# Nanobody mutations at the interface with a Nocardia sigma-70-like protein

Target, a sigma-70-like protein from Nocardia (possibly one domain of it): MIYESNRSITSSITFEWADCLPGREEPAWELSWRPEPLLTREQARAAMELTEWCSGGAEPGKRAEEIAAELGTTVQHVMAVLHQRMLERGRP

Starting nanobody, numbered sequentially rather than by an antibody scheme: QVQLVESGGGLVQAGGSLRLSCAASRRISSIHIMAWFRQAPGKEREFVAKIRRDDGSTTYGDSVKGRFTISRDNAEYLVYLQMDSLKPEDTAVYYCAAGRGGLPGIEAYEYEYWGQGTQVTVSS

In silico complex, binder last:
Amino acid sequence: MIYESNRSITSSITFEWADCLPGREEPAWELSWRPEPLLTREQARAAMELTEWCSGGAEPGKRAEEIAAELGTTVQHVMAVLHQRMLERGRP
Amino acid sequence: QVQLVESGGGLVQAGGSLRLSCAASRRISSIHIMAWFRQAPGKEREFVAKIRRDDGSTTYGDSVKGRFTISRDNAEYLVYLQMDSLKPEDTAVYYCAAGRGGLPGIEAYEYEYWGQGTQVTVSS
């Protein structure tokens, strides 16, 4: 489930996030696993939906592939990046 | 960069008390949850307690429930762990952690920022 405020987008499924950088005109949103290029709010919301699907929230489908293509990547690449980030997370 | 700094660790007799403190080096508005974890020699890191910024709600690990109390002050980025009725089994390095709070907050991977830890030793 995606939680969205004016400044952040978080998830009940993954630790990945999107944040709105203060004091900027759009595109102003940073994605945790791909901080550049910055995204519009609409793009960040779509990227977080893709992030949840790729984190095992639901089966990735055609919409996930469309979002990945719009971001210049693939569902398979995103799944690999997120898996690696999961393995590395939480270390002191 | 955010740095978390723990203090208050030390040596204490079984049945005694300690209070740990954790402070963030600067405010981060996206941090909505803070927690304590601990790691004893030869064991995996164990969840101890968490507190949510927005509603102040707390959750405790089963092994410390009723003996430990997590709290915060008005600064939201300053958190305490009051440890009462300490046992030798509580001997560990205690880590402060901070995160965004979208997940349940009981697993270490959910936390983005970590302190270096403070040693607590409970002698029998």

All structures and binding changes described here are computed predictions, and none has been checked by measurement.

## The CDR3 loop

Trial 1. What follows from making G102->I, Y109->F and E112->R together in the binder's CDR3? G102 grazes target Y3, T10, S11 and S12. Y109 rests against target F15, M86 and R89, with a backbone hydrogen bond to R89, and binder E112 leans on the same arginine.

Result: Computed binding goes down, and the starting design remains the current lead. The variant has no reliable modelled pose. An arginine beside target R89 may be repelled, but the added bulk at binder position 102 or the missing tyrosine hydroxyl could also be responsible.

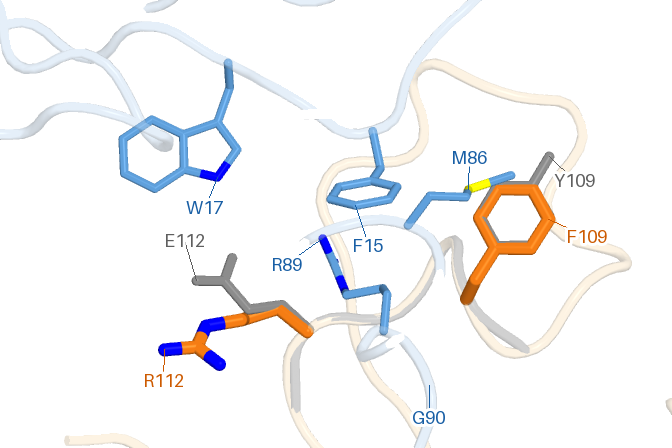
Y109->F and E112->R are overlaid on the earlier pose near target F15, W17, M86 and R89, with old side chains gray, new ones orange and target residues blue. Dashes in these pictures mark polar contacts in a single prediction; the discussion ignores those that don't recur across predictions.

Trial 2. Binder R100 lies against target W17 and forms a salt bridge with target D19, while binder G102 sits lightly by target T10 to S12. What do R100->Y and G102->D do?

Result: The pair is predicted to diminish binding and is dropped. No dependable pose emerges. Removing a positive charge and adding a negative one plausibly makes the loop a poorer match for the acidic D19 of the target.

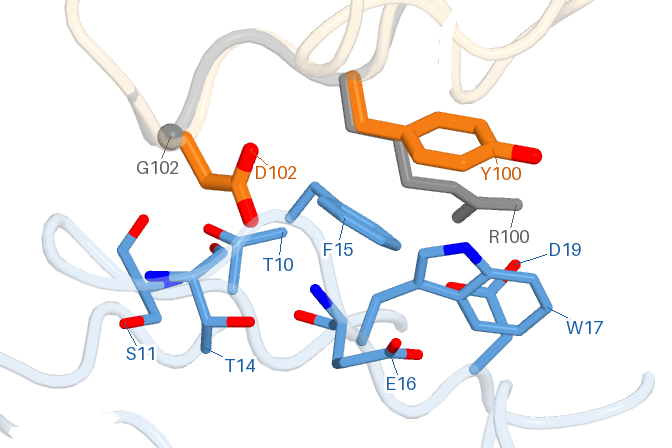
R100->Y and G102->D are placed on the earlier pose, with target T10, S11, E16, W17 and D19.

Trial 3. Binder L103 nestles against target S12, I13, T14 and F15, and binder A108 just brushes target G90. How does the design fare with L103->Y and A108->N?

Result: It is expected to be a weaker binder, and its placement is uncertain. A patch containing target I13 and F15 may suit leucine better than a larger ring with a polar tip, though the asparagine's share cannot be separated.

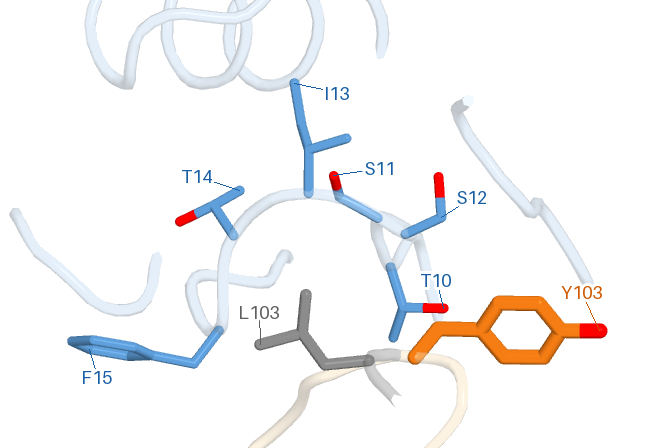
L103->Y is shown beside the target stretch from T10 to F15.

Trial 4. What if the only mutation is L103->S, replacing the binder leucine that covers target S12 to F15?

Result: Computed binding falls below that of the current lead. The new contacts cannot be read with confidence, but serine is small and polar, so it probably gives up the nonpolar contact that leucine makes with target I13 and F15.

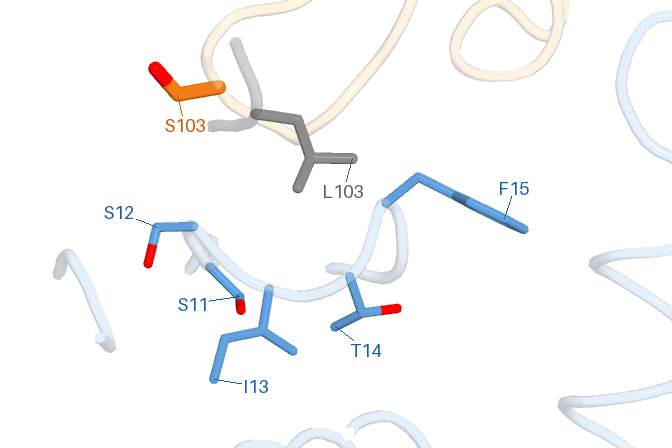
L103->S appears with target S11, S12, I13, T14 and F15.

## CDR1 and the CDR3 contacts with target D19 and R89

Trial 5. In the binder, S30 of CDR1 has no lasting target contact, G102 skims target T10 to S12, and Y111 makes a backbone hydrogen bond to target R89. What comes of S30->N, G102->V and Y111->D?

Result: Together they are predicted to diminish binding, and no clear pose is found. An aspartate might seem a natural partner for target R89, but any benefit fails to show in this combination. Branched valine may also restrict a loop shape that glycine allows.

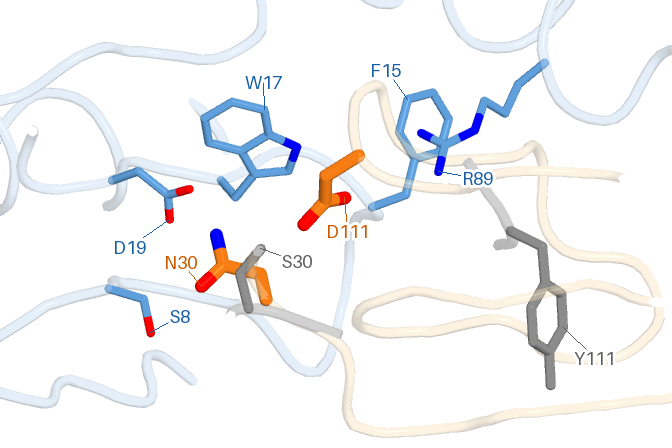
S30->N and Y111->D are superimposed on the earlier pose, with target S8, W17, D19 and R89.

Trial 6. Binder Y109 lies against target F15, M86 and R89. What is the effect of Y109->L alone?

Result: A weaker binder is expected, with no trustworthy pose. Leucine keeps hydrophobic character but lacks tyrosine's reach, flat ring and hydroxyl. This suggests that being nonpolar is not enough beside target F15 and R89, whose side chains can both interact well with aromatic rings.

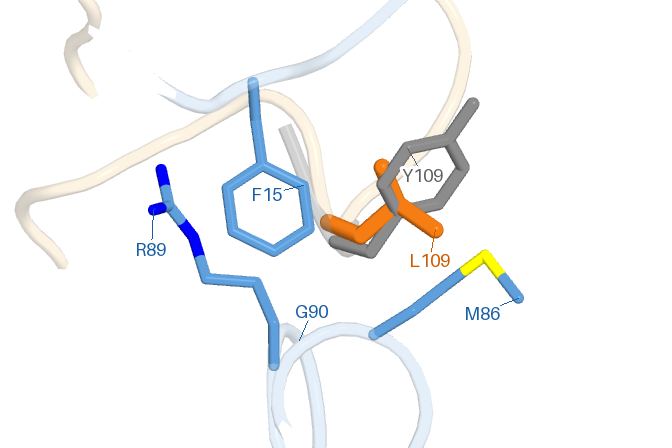
Y109->L is drawn among target F15, M86, R89 and G90.

Trial 7. How do G102->R, Y109->E and Y111->N change things? Binder G102 lightly touches the target around S11, Y109 contacts target F15, M86 and R89, and both tyrosines make backbone hydrogen bonds to that arginine.

Result: Computed binding goes down, and the variant cannot be placed reliably. Losing two aromatic side chains may outweigh any attraction between the glutamate and target R89. A long arginine could also crowd the space where glycine sat.

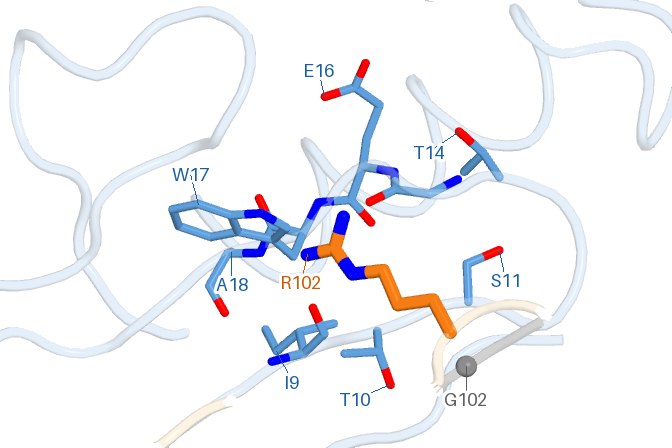
G102->R is overlaid on the earlier pose near target T10, S11, F15, E16 and W17.

Trial 8. Binder S30 makes no steady contact with the target. What happens with S30->A?

Result: Computed binding is essentially unchanged, and the current lead keeps its serine. The alanine only grazes target D19, which suggests that the serine hydroxyl contributes little here.

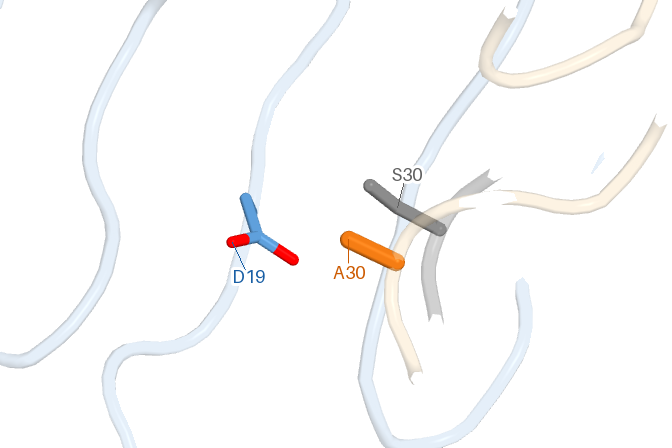
S30->A is shown next to target D19.

Trial 9. What does R100->Q do, given that this binder arginine lies on target W17 and pairs with target D19?

Result: The mutation is predicted to diminish binding, leaving no convincing pose. Glutamine can form hydrogen bonds, but it is shorter and neutral. It cannot keep the salt bridge and may cover less of the target's tryptophan.

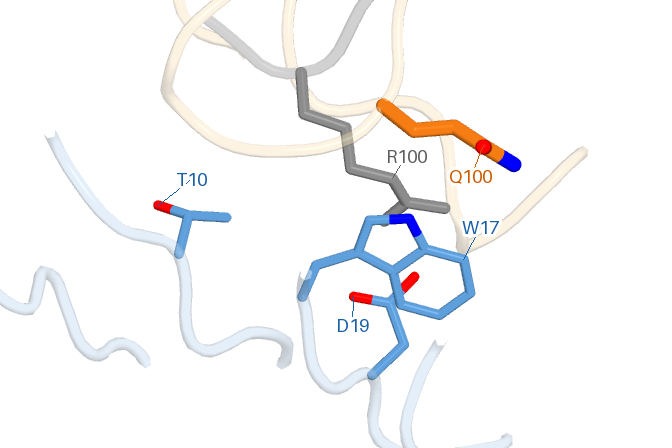
R100->Q appears with target T10, W17 and D19.

Trial 10. Binder Y111 engages target R89 through a backbone hydrogen bond. How does the design respond to Y111->P?

Result: Computed binding drops, and the bound arrangement is uncertain. Proline has no backbone NH and restricts the chain's angles, so it may disturb that hydrogen bond or the surrounding loop. A backbone contact can still depend on which residue supplies it.

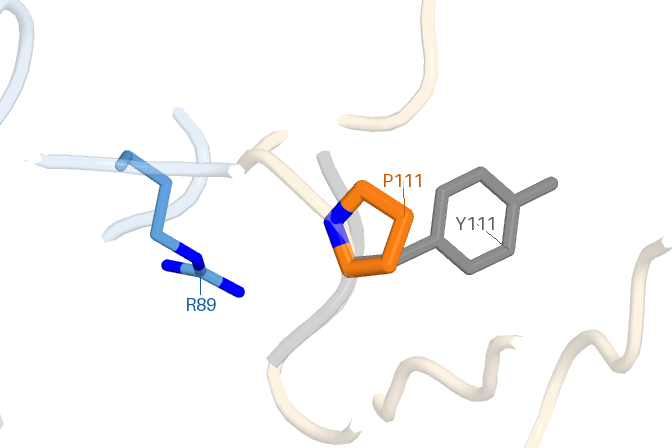
Y111->P is set on the earlier pose beside target R89.

Trial 11. What is the outcome of Y109->T, at the binder tyrosine that meets target F15, M86 and R89?

Result: This variant is expected to be a weaker binder, so the starting design is still the current lead. There is no reliable pose to inspect. As with leucine, a smaller side chain without a ring probably cannot span the surface that tyrosine covers.

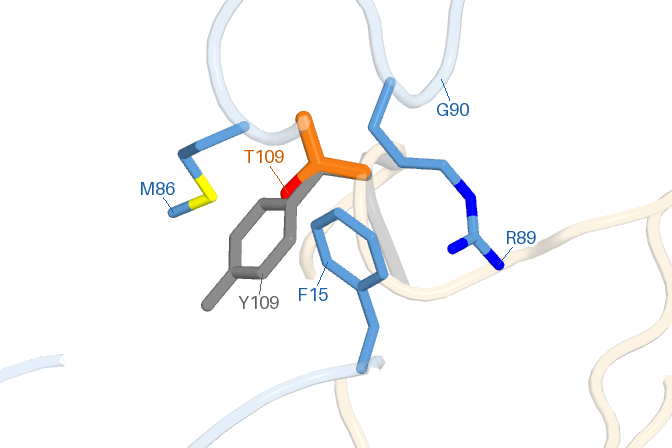
Y109->T is overlaid on the earlier pose with target F15, M86, R89 and G90.

Trial 12. What happens when S30->T is combined with R100->H? Binder S30 has no steady partner, while R100 contacts target W17 and makes the salt bridge to target D19.

Result: Computed binding goes up, and both mutations enter the current lead. Binder T30 touches target D19 and hydrogen-bonds to it, while H100 rests on target W17 and forms a hydrogen bond there. Binder E112 also gains a hydrogen bond to W17, and Y109 loses its contact with target M86.

The salt bridge is thus dispensable in this setting. A compact polar ring may fit against target W17 in a way that flexible glutamine and bulky tyrosine do not, although neither mutation is tested alone.

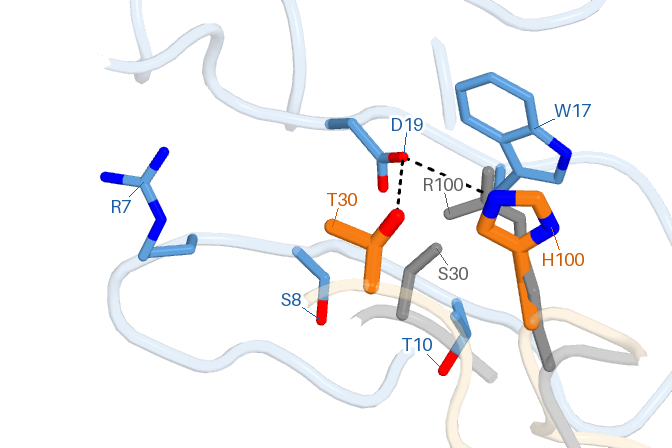
R100->H and S30->T are shown with target R7, S8, T10, W17 and D19.

## Around the target's strands

Trial 13. Binder I31 in CDR1 and R53 in CDR2 lack steady target contacts, and G101 only brushes target T10 and S11. What do I31->Y, R53->W and G101->Y bring?

Result: The set is predicted to boost binding, and all three are carried forward. Binder Y101 lies against target Y3 and makes a backbone hydrogen bond to target T10, while Y31 and W53 have no steady contact in this model. Binder H100 now touches target T10, and L103 forms a backbone-to-backbone hydrogen bond with target S11. Binder T30 loses its hold on target D19.

Closer pairing of CDR3 with the target strand is a plausible reason, but the gain cannot be assigned to Y101 alone.

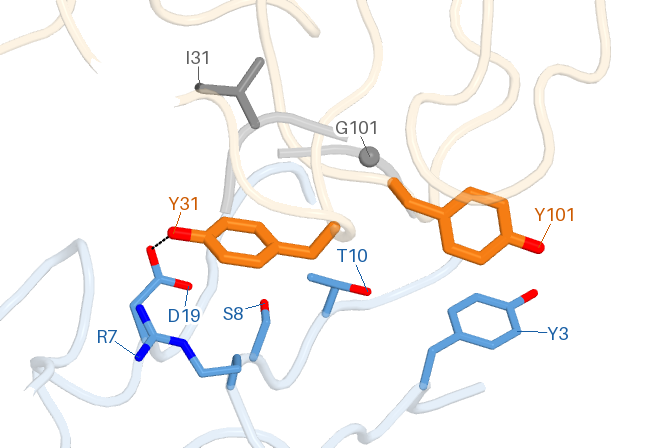
G101->Y and I31->Y are drawn with target Y3, R7, S8, T10 and D19.

Trial 14. Binder G99, just before H100, has no steady contact with the target. What does G99->M do?

Result: Computed binding rises, and M99 joins the current lead. The methionine makes no lasting target contact either. The hydrogen bond from binder H100 to target W17, which comes and goes between models, is gained here, and binder L103 loses contact with target S12. Methionine may steady the loop from within, though the contacts do not establish this.

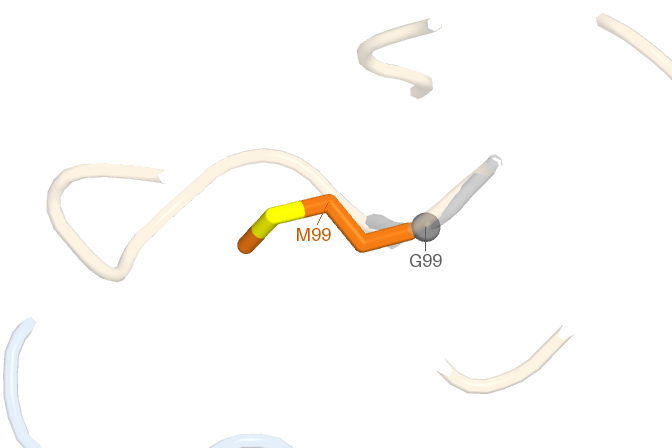
G99->M is shown with no target residue close enough to draw.

Trial 15. In the current lead, binder Y31 now rests against target R7, S8 and D19. L103 contacts target I13, T14 and F15 and shares a backbone hydrogen bond with target S11. What follows from Y31->F and L103->N?

Result: Computed binding goes down sharply, with no dependable pose, and neither mutation is kept. As with serine and tyrosine, a polar group at binder position 103 probably suits the patch poorly. Loss of the Y31 hydroxyl may add to the cost.

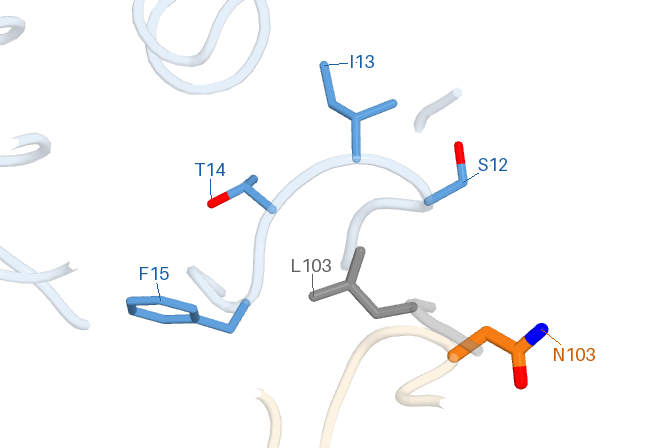
L103->N is placed on the earlier pose beside target S12, I13, T14 and F15.

## Near the target's arginines

Trial 16. What is the effect of R27->F, Y109->E and Y111->H? Binder R27 has no steady contact, and Y111 now only grazes target R89. Y109 lies against target F15, R89 and R91, with a backbone hydrogen bond to R89 and a further hydrogen bond to R91.

Result: A much weaker binder is expected, so the current lead stands. The variant cannot be placed with confidence. Glutamate offers a complementary charge for the target arginines but no ring for target F15. Losing that ring is a likely cause, in line with the single mutations at binder position 109, though the other two changes may contribute.

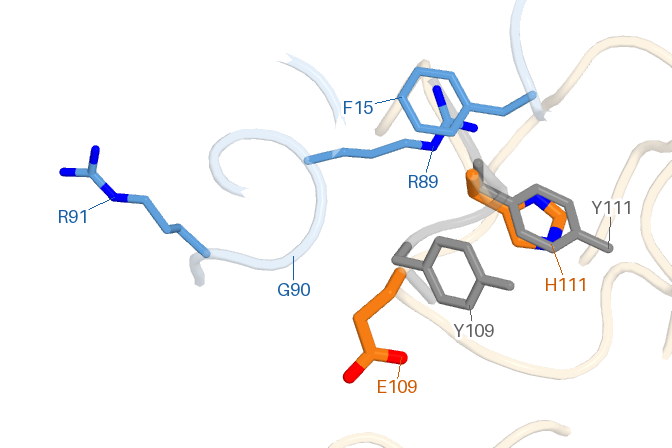
Y109->E and Y111->H appear with target F15, R89, G90 and R91.

Trial 17. Binder S29 in CDR1 makes no lasting contact with the target. How does S29->R fare?

Result: It is predicted to boost binding and becomes part of the current lead. The new arginine sits close to target R7, a like charge that would ordinarily repel it. The contacts do not explain this gain.

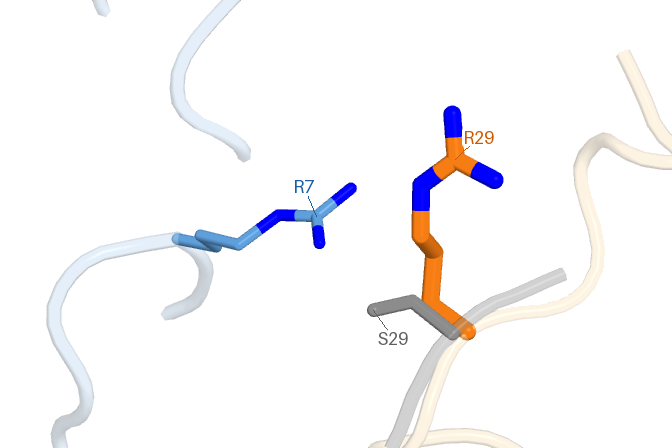
S29->R is shown near target R7.

## The whole interface

The best design overall carries S29->R, S30->T, I31->Y, R53->W, G99->M, R100->H and G101->Y. It is expected to be a far stronger binder than the starting nanobody, and its interface is modelled with confidence.

Final sequence: QVQLVESGGGLVQAGGSLRLSCAASRRIRTYHIMAWFRQAPGKEREFVAKIRWDDGSTTYGDSVKGRFTISRDNAEYLVYLQMDSLKPEDTAVYYCAAMHYGLPGIEAYEYEYWGQGTQVTVSS

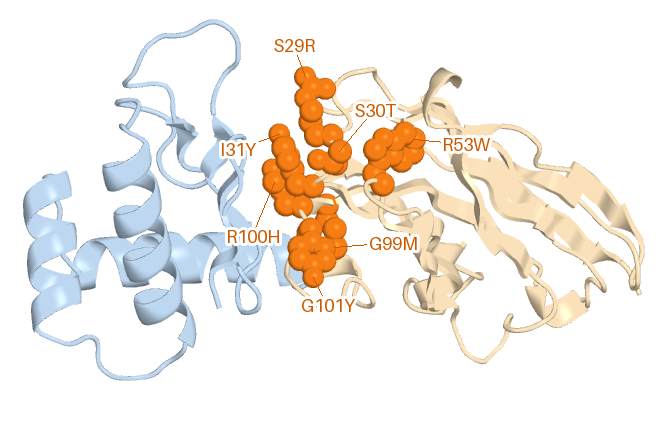
The final complex has the target in pale blue and the binder in pale orange, with side chains that differ from the start as orange spheres.

The predictions favor an interface carried mainly by CDR3. At binder position 100, a compact polar ring fits: histidine contacts target T10, W17 and D19, and in the final model its hydrogen bond goes to D19. Tyrosine at 101 meets target Y3 and makes a backbone hydrogen bond to target T10. Position 103 favors nonpolar leucine against target I13, T14 and F15, and position 109 favors tyrosine against target F15 and R89. Binder E112 hydrogen-bonds to target W17 while lying against R89.

From CDR1, Y31 adds an aromatic surface against target R7, S8 and D19. Binder M99 and R29 each raise computed binding without an evident attractive contact of their own, while the separate worth of T30 and W53 is unknown.

The predictions disfavor polar replacements for binder L103, nonaromatic replacements for Y109, glutamine at 100 and proline at 111. Every variant that replaces binder G102 also has lower computed binding, though always alongside other mutations, so keeping that glycine is the cautious choice.